# Interface review of a minibinder for a MADF domain-containing protein

Target, an arthropod MADF domain-containing protein: MEWSNDEVIEFLQLYEGYPQIWNPRHPGHKNRNIVHDAWKEIENKLSVKTDITEIKKKKDSLMATYRKLLNKVKASKGTGSGTKDVIQPDWFAYNAMSFLHGIYVAKKTISTEAAVASSINRFM

Starting binder, 67 residues with two helices: SKEEILEAIDKTIQKLEKIIHELEDERYKVFKKMGKSKKGKKIIKDLDKAKDIAEKKKLENIALQAQ

Backbone model:
């Protein structure tokens, strides 16, 4: 289902207000009922009238795009360029998703890299 | 190549997202039909465990992708 840019921005502004969904440190994040209620509130408030499953699919698509752009920004910093040469994504939703930056930029958790690789192999 | 590895990680993330949504949908259906029964509670517990594993794997792949 295609959403207009305005509908995507509306969703992202709503989503930001429900950190129980996206913030692992939020006290309600592990409570399935609290997270489910947050999604129902988003579904009720959203101008696009669709079910929660479709809203979650759209969120996943937006997150995938945002992750790709963050990785491109990170790569531009590692090319020996100064800060002024870092790419600035022109995607309309990029700034609206900035509240997620700390979630996707690792805070020096590199030490768990070997454990992550082992876990991936076990479940693949 | 690094691009091939990142693409494979991205595809793995997408598969995990699909699995998570299917587990959430199944959990909702079981809760509505059987949520108060002993059998229903057991199924929900198993679905929650499977979802937790898939979410953990998804986060691990996101961290690898960011390196």
């Amino acid at each position: 289902m295609e959403w207009s840019n305005d509908e995507v921005i509306e969703f992202l502004q709503l989503y930001e207000g429900y950190p129980q969904i996206w913030n692992p440190r939020h006290p309600g994040h592990k409570n399935r009922n609290i997270v489910h209620d947050a999604w129902k509130e988003i579904e009720n408030k959203l101008s696009v009238k669709t079910d929660i499953t479709e809203i979650k699919k759209k969120k996943d698509s937006l997150m995938a795009t945002y992750r790709k752009l963050l990785n491109k920004v990170k790569a531009s910093k590692g090319t020996g360029s100064g800060t002024k040469d870092v790419i600035q994504p022109d995607w309309f939703a990029y700034n609206a998703m900035s509240f997620l930056h700390g979630i996707y930029v690792a805070k020096k958790t590199i030490s768990t890299e070997a454990a992550v690789a082992s876990s991936i192999n076990r479940f693949m | 190549s690094k691009e091939e590895i990142l693409e494979a990680i991205d595809k793995t993330i997408q598969k995990l997202e699909k699995i998570i949504h299917e587990l959430e949908d199944e959990r909702y259906k079981v809760f509505k039909k059987m949520g108060k029964s002993k059998k229903g509670k057991k199924i929900i517990k198993d679905l929650d465990k499977a979802k937790d594993i898939a979410e953990k794997k998804k986060l691990e792949n996101i961290a690898l992708q960011a390196q």

The target site is mostly helical and rich in basic residues, including R32, K56, K59, R67 and K74. It also offers acidic D60 and the rings of P24, H29, H36 and Y104. All structures here are modeled, so every binding effect is a prediction and not a measurement. The starting binder has no reliable placement on the target.

## Round 1: D10->G and E60->S

I'd call this pair a predicted loss for binding. It removes an acid from each binder helix, but neither design docks reliably, so contacts cannot explain the decline. The starting design stays.

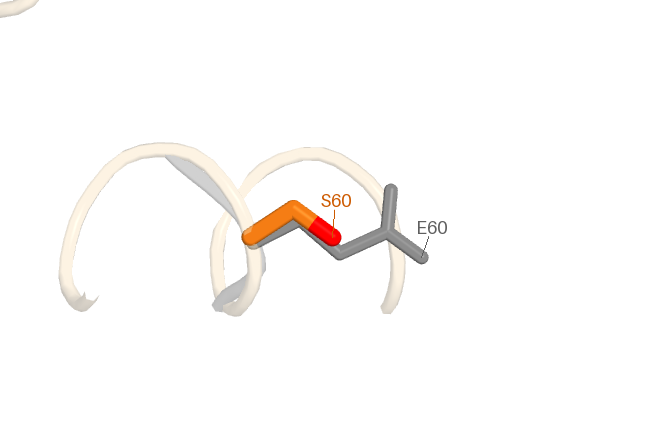
Binder E60->S, with no target residue close enough to draw; close-ups show old side chains gray, new ones orange and target residues blue. The close-ups each come from a single predicted structure, whose polar contacts are dashed; some don't hold up in repeat predictions, and the text doesn't count them.

## Round 2: R27->G

Following R27->G, the modeled complex is far more stable. The binder now has a defined pose, with G27 on helix 1 just grazing target R32. Removing a long, positive side chain plausibly relieves crowding and repulsion beside that arginine. G27 is carried forward.

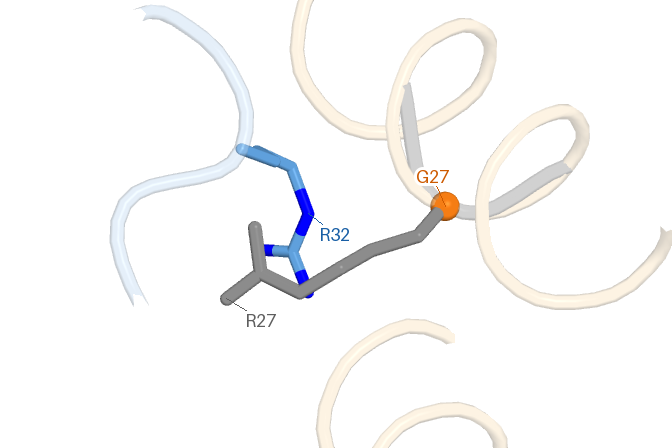
Binder R27->G beside target R32.

## Round 3: K32->Y

With K32->Y, the binder is expected to bind far less tightly than the best design so far. Its K32, on helix 1, only brushes target N33, yet tyrosine leaves no dependable pose. So slight a contact does not explain the loss. K32 stays.

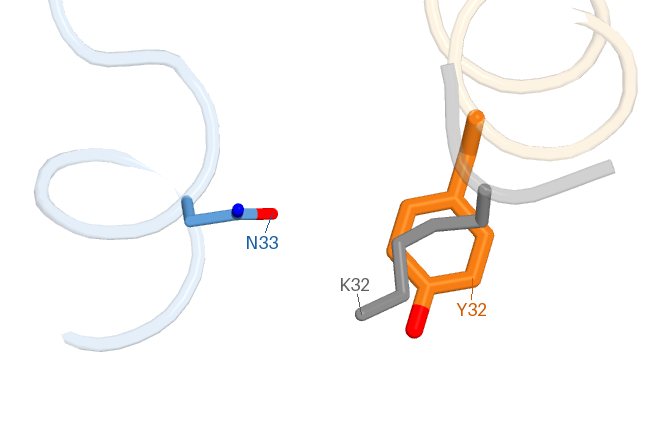
Binder K32->Y beside target N33.

## Round 4: Y28->W

Predicted binding is about unchanged by Y28->W. On helix 1, tyrosine rests against target N33 and H36, while tryptophan keeps only H36. The binder shifts, and its I62 and Q65 lose contact with target R67. Either aromatic ring appears acceptable, and Y28 stays.

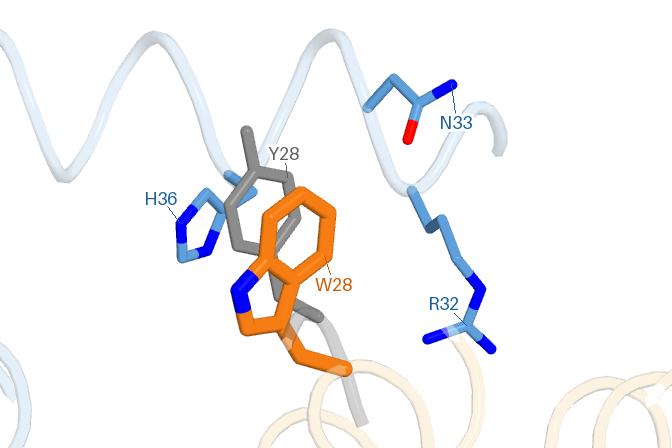
Binder Y28->W with target R32, N33 and H36.

## Round 5: H21->W and F31->N

As a result of these helix 1 replacements, predicted affinity decreases. Binder H21 packs against target K56 and D60 and hydrogen-bonds to D60. Tryptophan keeps that bond but lies against target T53 and K56. Binder N31 retains the phenylalanine's contact with target R32 but loses N33, while binder Q14 gains contact with target A64. Either replacement could be responsible, and neither is kept.

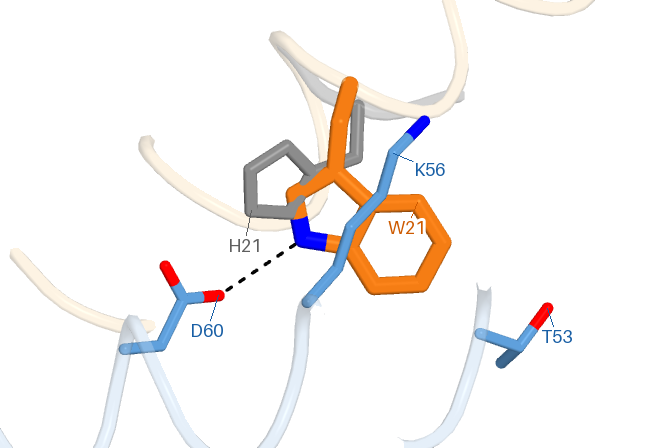
Binder H21->W with target T53, K56 and D60.

## Round 6: E17->H and G27->E

I'd call this combination a large predicted loss. Binder E17, on helix 1, forms a salt bridge with target R67 while lying against the like-charged target D60. The variant has no reliable pose. Losing the bridge could be responsible, as could adding a side chain next to target R32, even an oppositely charged one. Both replacements are dropped.

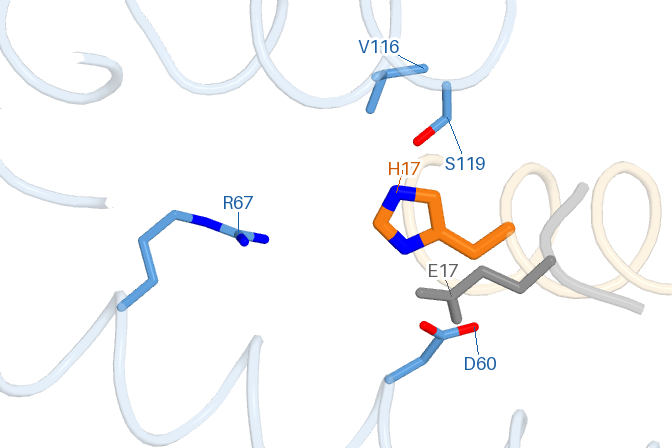
Binder E17->H with target D60, R67, V116 and S119.

## Round 7: D10->E

Following D10->E, the computed complex is more stable. Both acids form a salt bridge from helix 1 to target R67, but glutamate reaches one methylene farther. The pose adjusts: binder L59 meets target P24, while binder I62 and Q65 release target R67. The extra reach may preserve the bridge while allowing a better overall fit. E10 joins G27 in the best design so far.

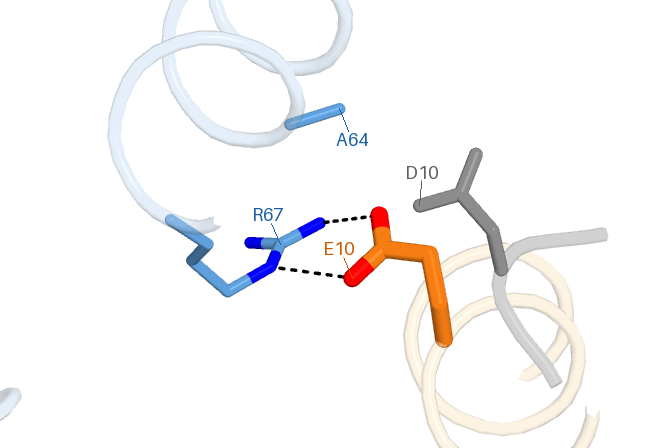
Binder D10->E with target A64 and R67.

## Round 8: E17->K

With E17->K, the binder is predicted to hold the target far less tightly. The charge reversal removes a salt bridge to target R67, and no convincing pose remains. Although lysine could in principle pair with target D60, complementing R67 seems to matter more than avoiding that nearby acid. E17 stays.

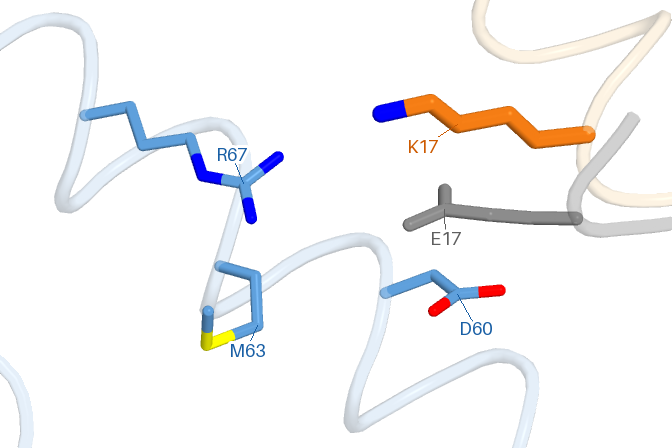
Binder E17->K with target D60, M63 and R67.

## Round 9: I44->W

The predicted change in binding for I44->W is a large decrease. On helix 2, isoleucine only skims target R32, whereas tryptophan packs against it and the binder moves. Binder Y28 gains a hydrogen bond to the target R32 backbone, as binder N61 does to target N71, but binder K58 approaches the like-charged target R67.

Binder D52, E55 and L59 also lose their respective contacts with target K30, H29 and P24. The bulky ring apparently buys local packing at the expense of the grip on that target loop. I44 stays.

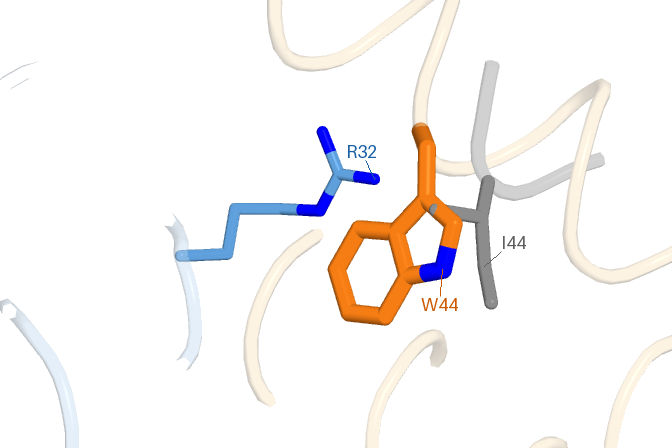
Binder I44->W beside target R32.

## Round 10: H21->Y

As a result of H21->Y, predicted affinity falls sharply. Histidine fits against target K56 and hydrogen-bonds to target D60, while the tyrosine variant cannot be placed reliably. Size alone is an unlikely cause, since tryptophan keeps the bond in round 5. Tyrosine's donor group may be poorly positioned. The replacement is dropped.

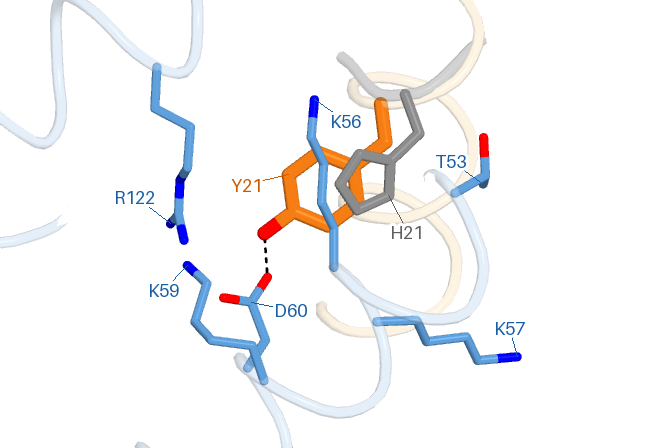
Binder H21->Y with nearby target residues including T53, K56 and D60.

## Round 11: H21->N and I62->L

I'd call this pair a predicted win for binding. Binder N21 keeps the contact with target K56 and the hydrogen bond to D60, though it no longer packs against D60. On helix 2, leucine rests on target Y104, as isoleucine does.

In the shifted pose, binder D25 hydrogen-bonds to target T53, binder I44 packs against target R32, and binder Q65 gains a backbone hydrogen bond with target K74. A compact donor at 21 may let the helices settle better, but its effect cannot be separated from that of L62. Both are carried forward.

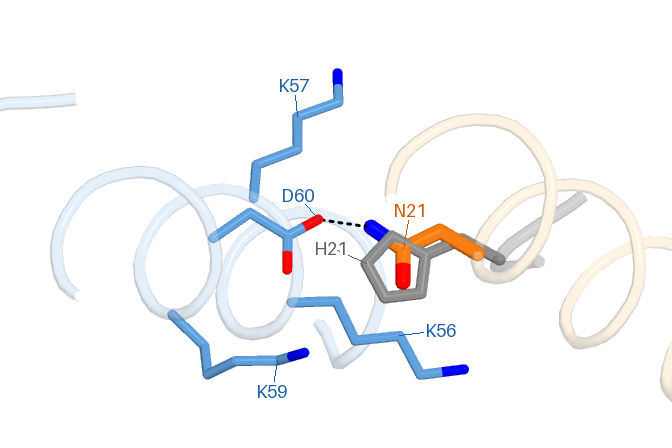
Binder H21->N with target K56, K57, K59 and D60.

## Round 12: D48->W

Following D48->W, the modeled complex is much less stable. Aspartate on helix 2 forms a salt bridge with target R32, and with tryptophan the binder has no settled position. Lost charge pairing and added bulk probably both count. D48 stays.

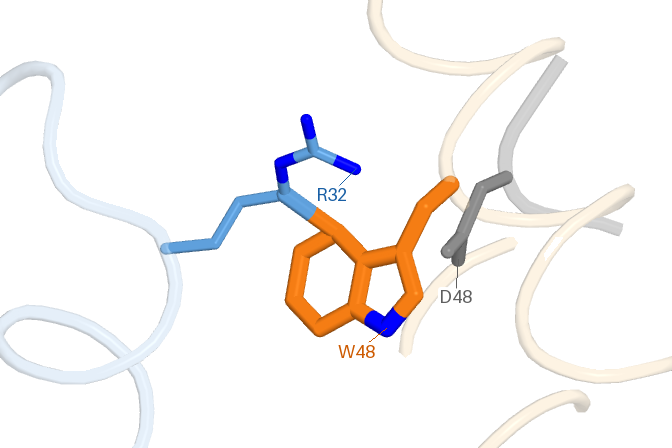
Binder D48->W beside target R32.

## Round 13: I13->V

With I13->V, the binder is expected to bind about as tightly as the best design so far. Isoleucine on helix 1 packs against target R67, which the shorter valine hardly reaches. Binder K58 also moves away from the like-charged target K59, possibly offsetting the lost packing. I13 stays.

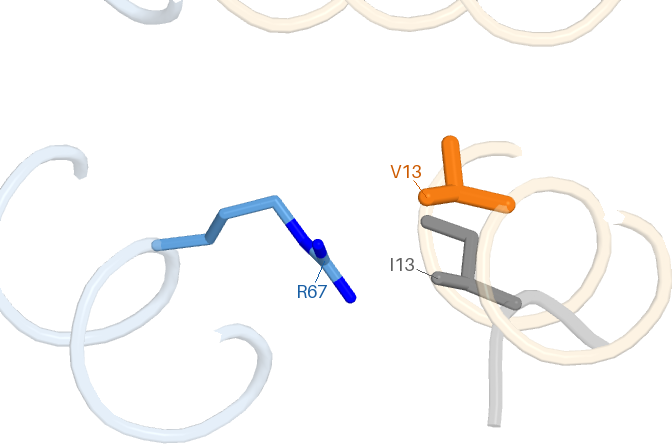
Binder I13->V beside target R67.

## Round 14: G27->R and D48->E

Predicted binding drops steeply for this pair. Binder R27 presses a positive charge against target R32, while E48 makes only glancing contact with that arginine and loses the salt bridge. The pose shifts, breaking binder D25's bridge to target K56, I44's packing with target R32 and E55's hydrogen bond to target H29. Repulsion at 27 fits round 2, though E48 may share the blame. Neither is kept.

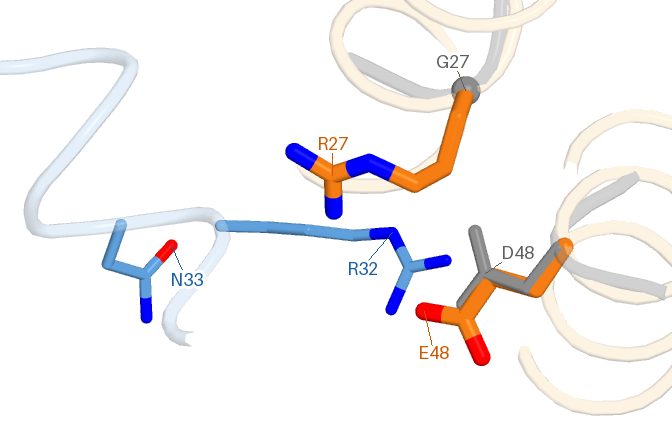
Binder G27->R and D48->E with target R32 and N33.

## Round 15: N21->L

As a result of N21->L, computed affinity decreases greatly. Leucine is similar in size and still contacts target K56, but its side chain cannot hydrogen-bond to target D60. The binder shifts, and its D25, E55 and Q65 lose polar links to target K56, H29 and K74, respectively. A donor seems important here, although the tyrosine result suggests that geometry matters too. N21 stays.

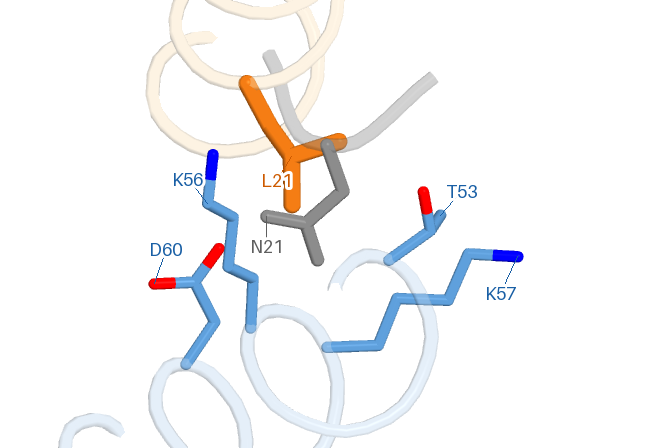
Binder N21->L with target T53, K56, K57 and D60.

## Round 16: D25->W

I'd call D25->W a heavy predicted loss. Aspartate on helix 1 hydrogen-bonds to target T53 and pairs with target K56, whereas tryptophan yields no trustworthy pose. A large neutral ring is probably a poor substitute for a carboxylate in this polar patch. D25 stays.

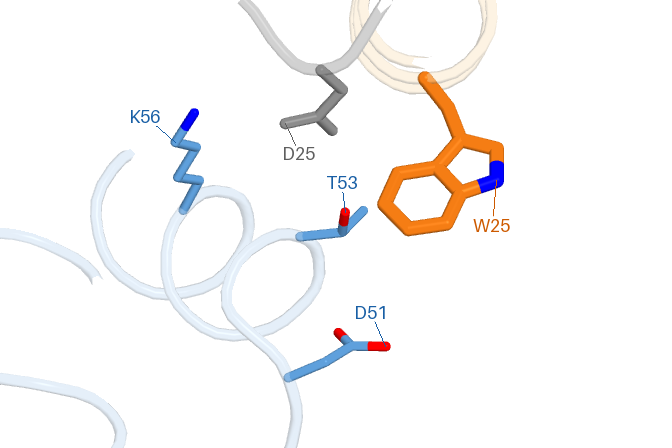
Binder D25->W with target D51, T53 and K56.

## Round 17: A66->Y

Following A66->Y, the modeled complex is about equally stable. At the end of helix 2, tyrosine keeps alanine's backbone hydrogen bond with target K74 and adds packing against target K74 and V105. Binder Q65 loses its own backbone bond with that lysine, which may cancel the gain. A66 stays.

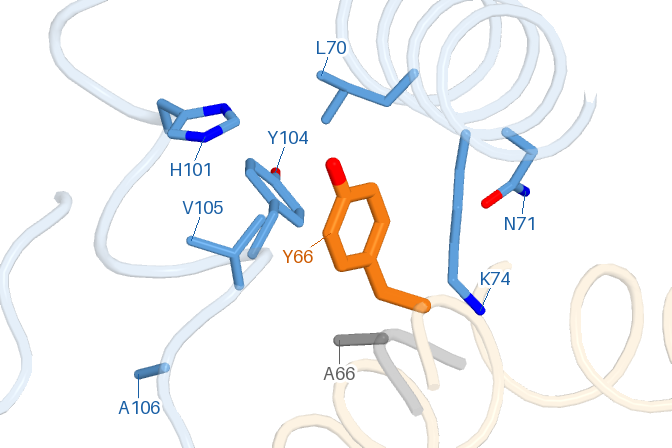
Binder A66->Y with nearby target residues including K74, Y104 and V105.

## Round 18: E10->T

With E10->T, the binder is predicted to bind much more weakly. Short, neutral threonine cannot reproduce glutamate's salt bridge to target R67, and the pose becomes uncertain. This suggests that the charge at position 10 helps anchor helix 1. E10 stays.

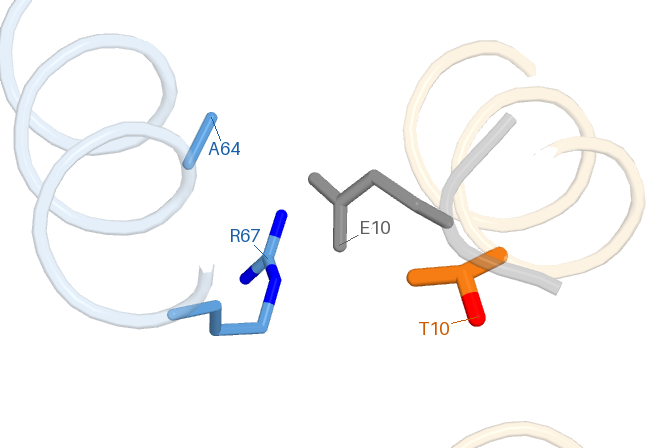
Binder E10->T with target A64 and R67.

## Round 19: E10->D and Q67->W

The predicted change in binding for this pair is a decrease. Binder D10 still bridges to target R67. At the binder's C terminus, W67 keeps the backbone hydrogen bond with target K74 and adds packing against target V116. The pose shifts, bringing binder F31 against target R32 and N33. These added contacts do not explain the decline. Round 7 points to the shorter acid, but W67 is not tested alone. Neither is kept.

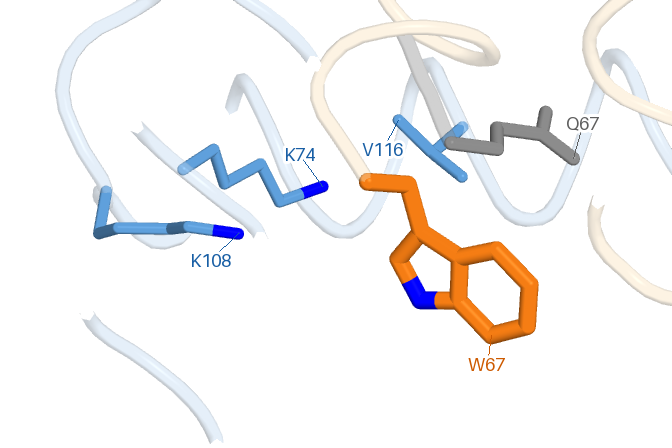
Binder Q67->W with target K74, K108 and V116.

## The resulting design: D10->E, H21->N, R27->G and I62->L

The best design overall comes from round 11. It has a confidently modeled interface and is predicted to bind far better than the start.

Final sequence: SKEEILEAIEKTIQKLEKIINELEDEGYKVFKKMGKSKKGKKIIKDLDKAKDIAEKKKLENLALQAQ

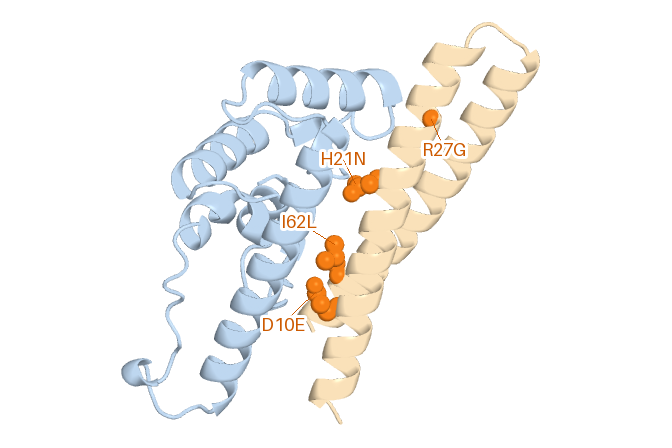
The whole final complex, with the target pale blue, the binder pale orange and side chains that differ from the start as orange spheres.

## What this target wants from a binder

The predictions favor acids facing the target's basic residues: binder E10 and E17 at target R67, binder E24 and D25 at target K56, and binder D48 at target R32. Glutamate is preferred over aspartate at 10, and E24 is untested. At binder position 21, they favor a compact hydrogen-bond donor for target D60, with asparagine doing best in a design that also carries L62.

Modeled packing completes the interface, with binder Y28, E55, L59 and L62 against target H36, H29, P24 and Y104, respectively. The binder's C terminus holds target K74 through backbone hydrogen bonds. Valine at 13, tryptophan at 28 and tyrosine at 66 are each tolerated without clear benefit.

Near target R32, the predictions favor glycine at binder position 27 and isoleucine at 44. They argue against positive charge at binder 17 or 27, tyrosine at 21 or 32, leucine at 21, tryptophan at 44, and trading a salt-bridging acid for a neutral side chain.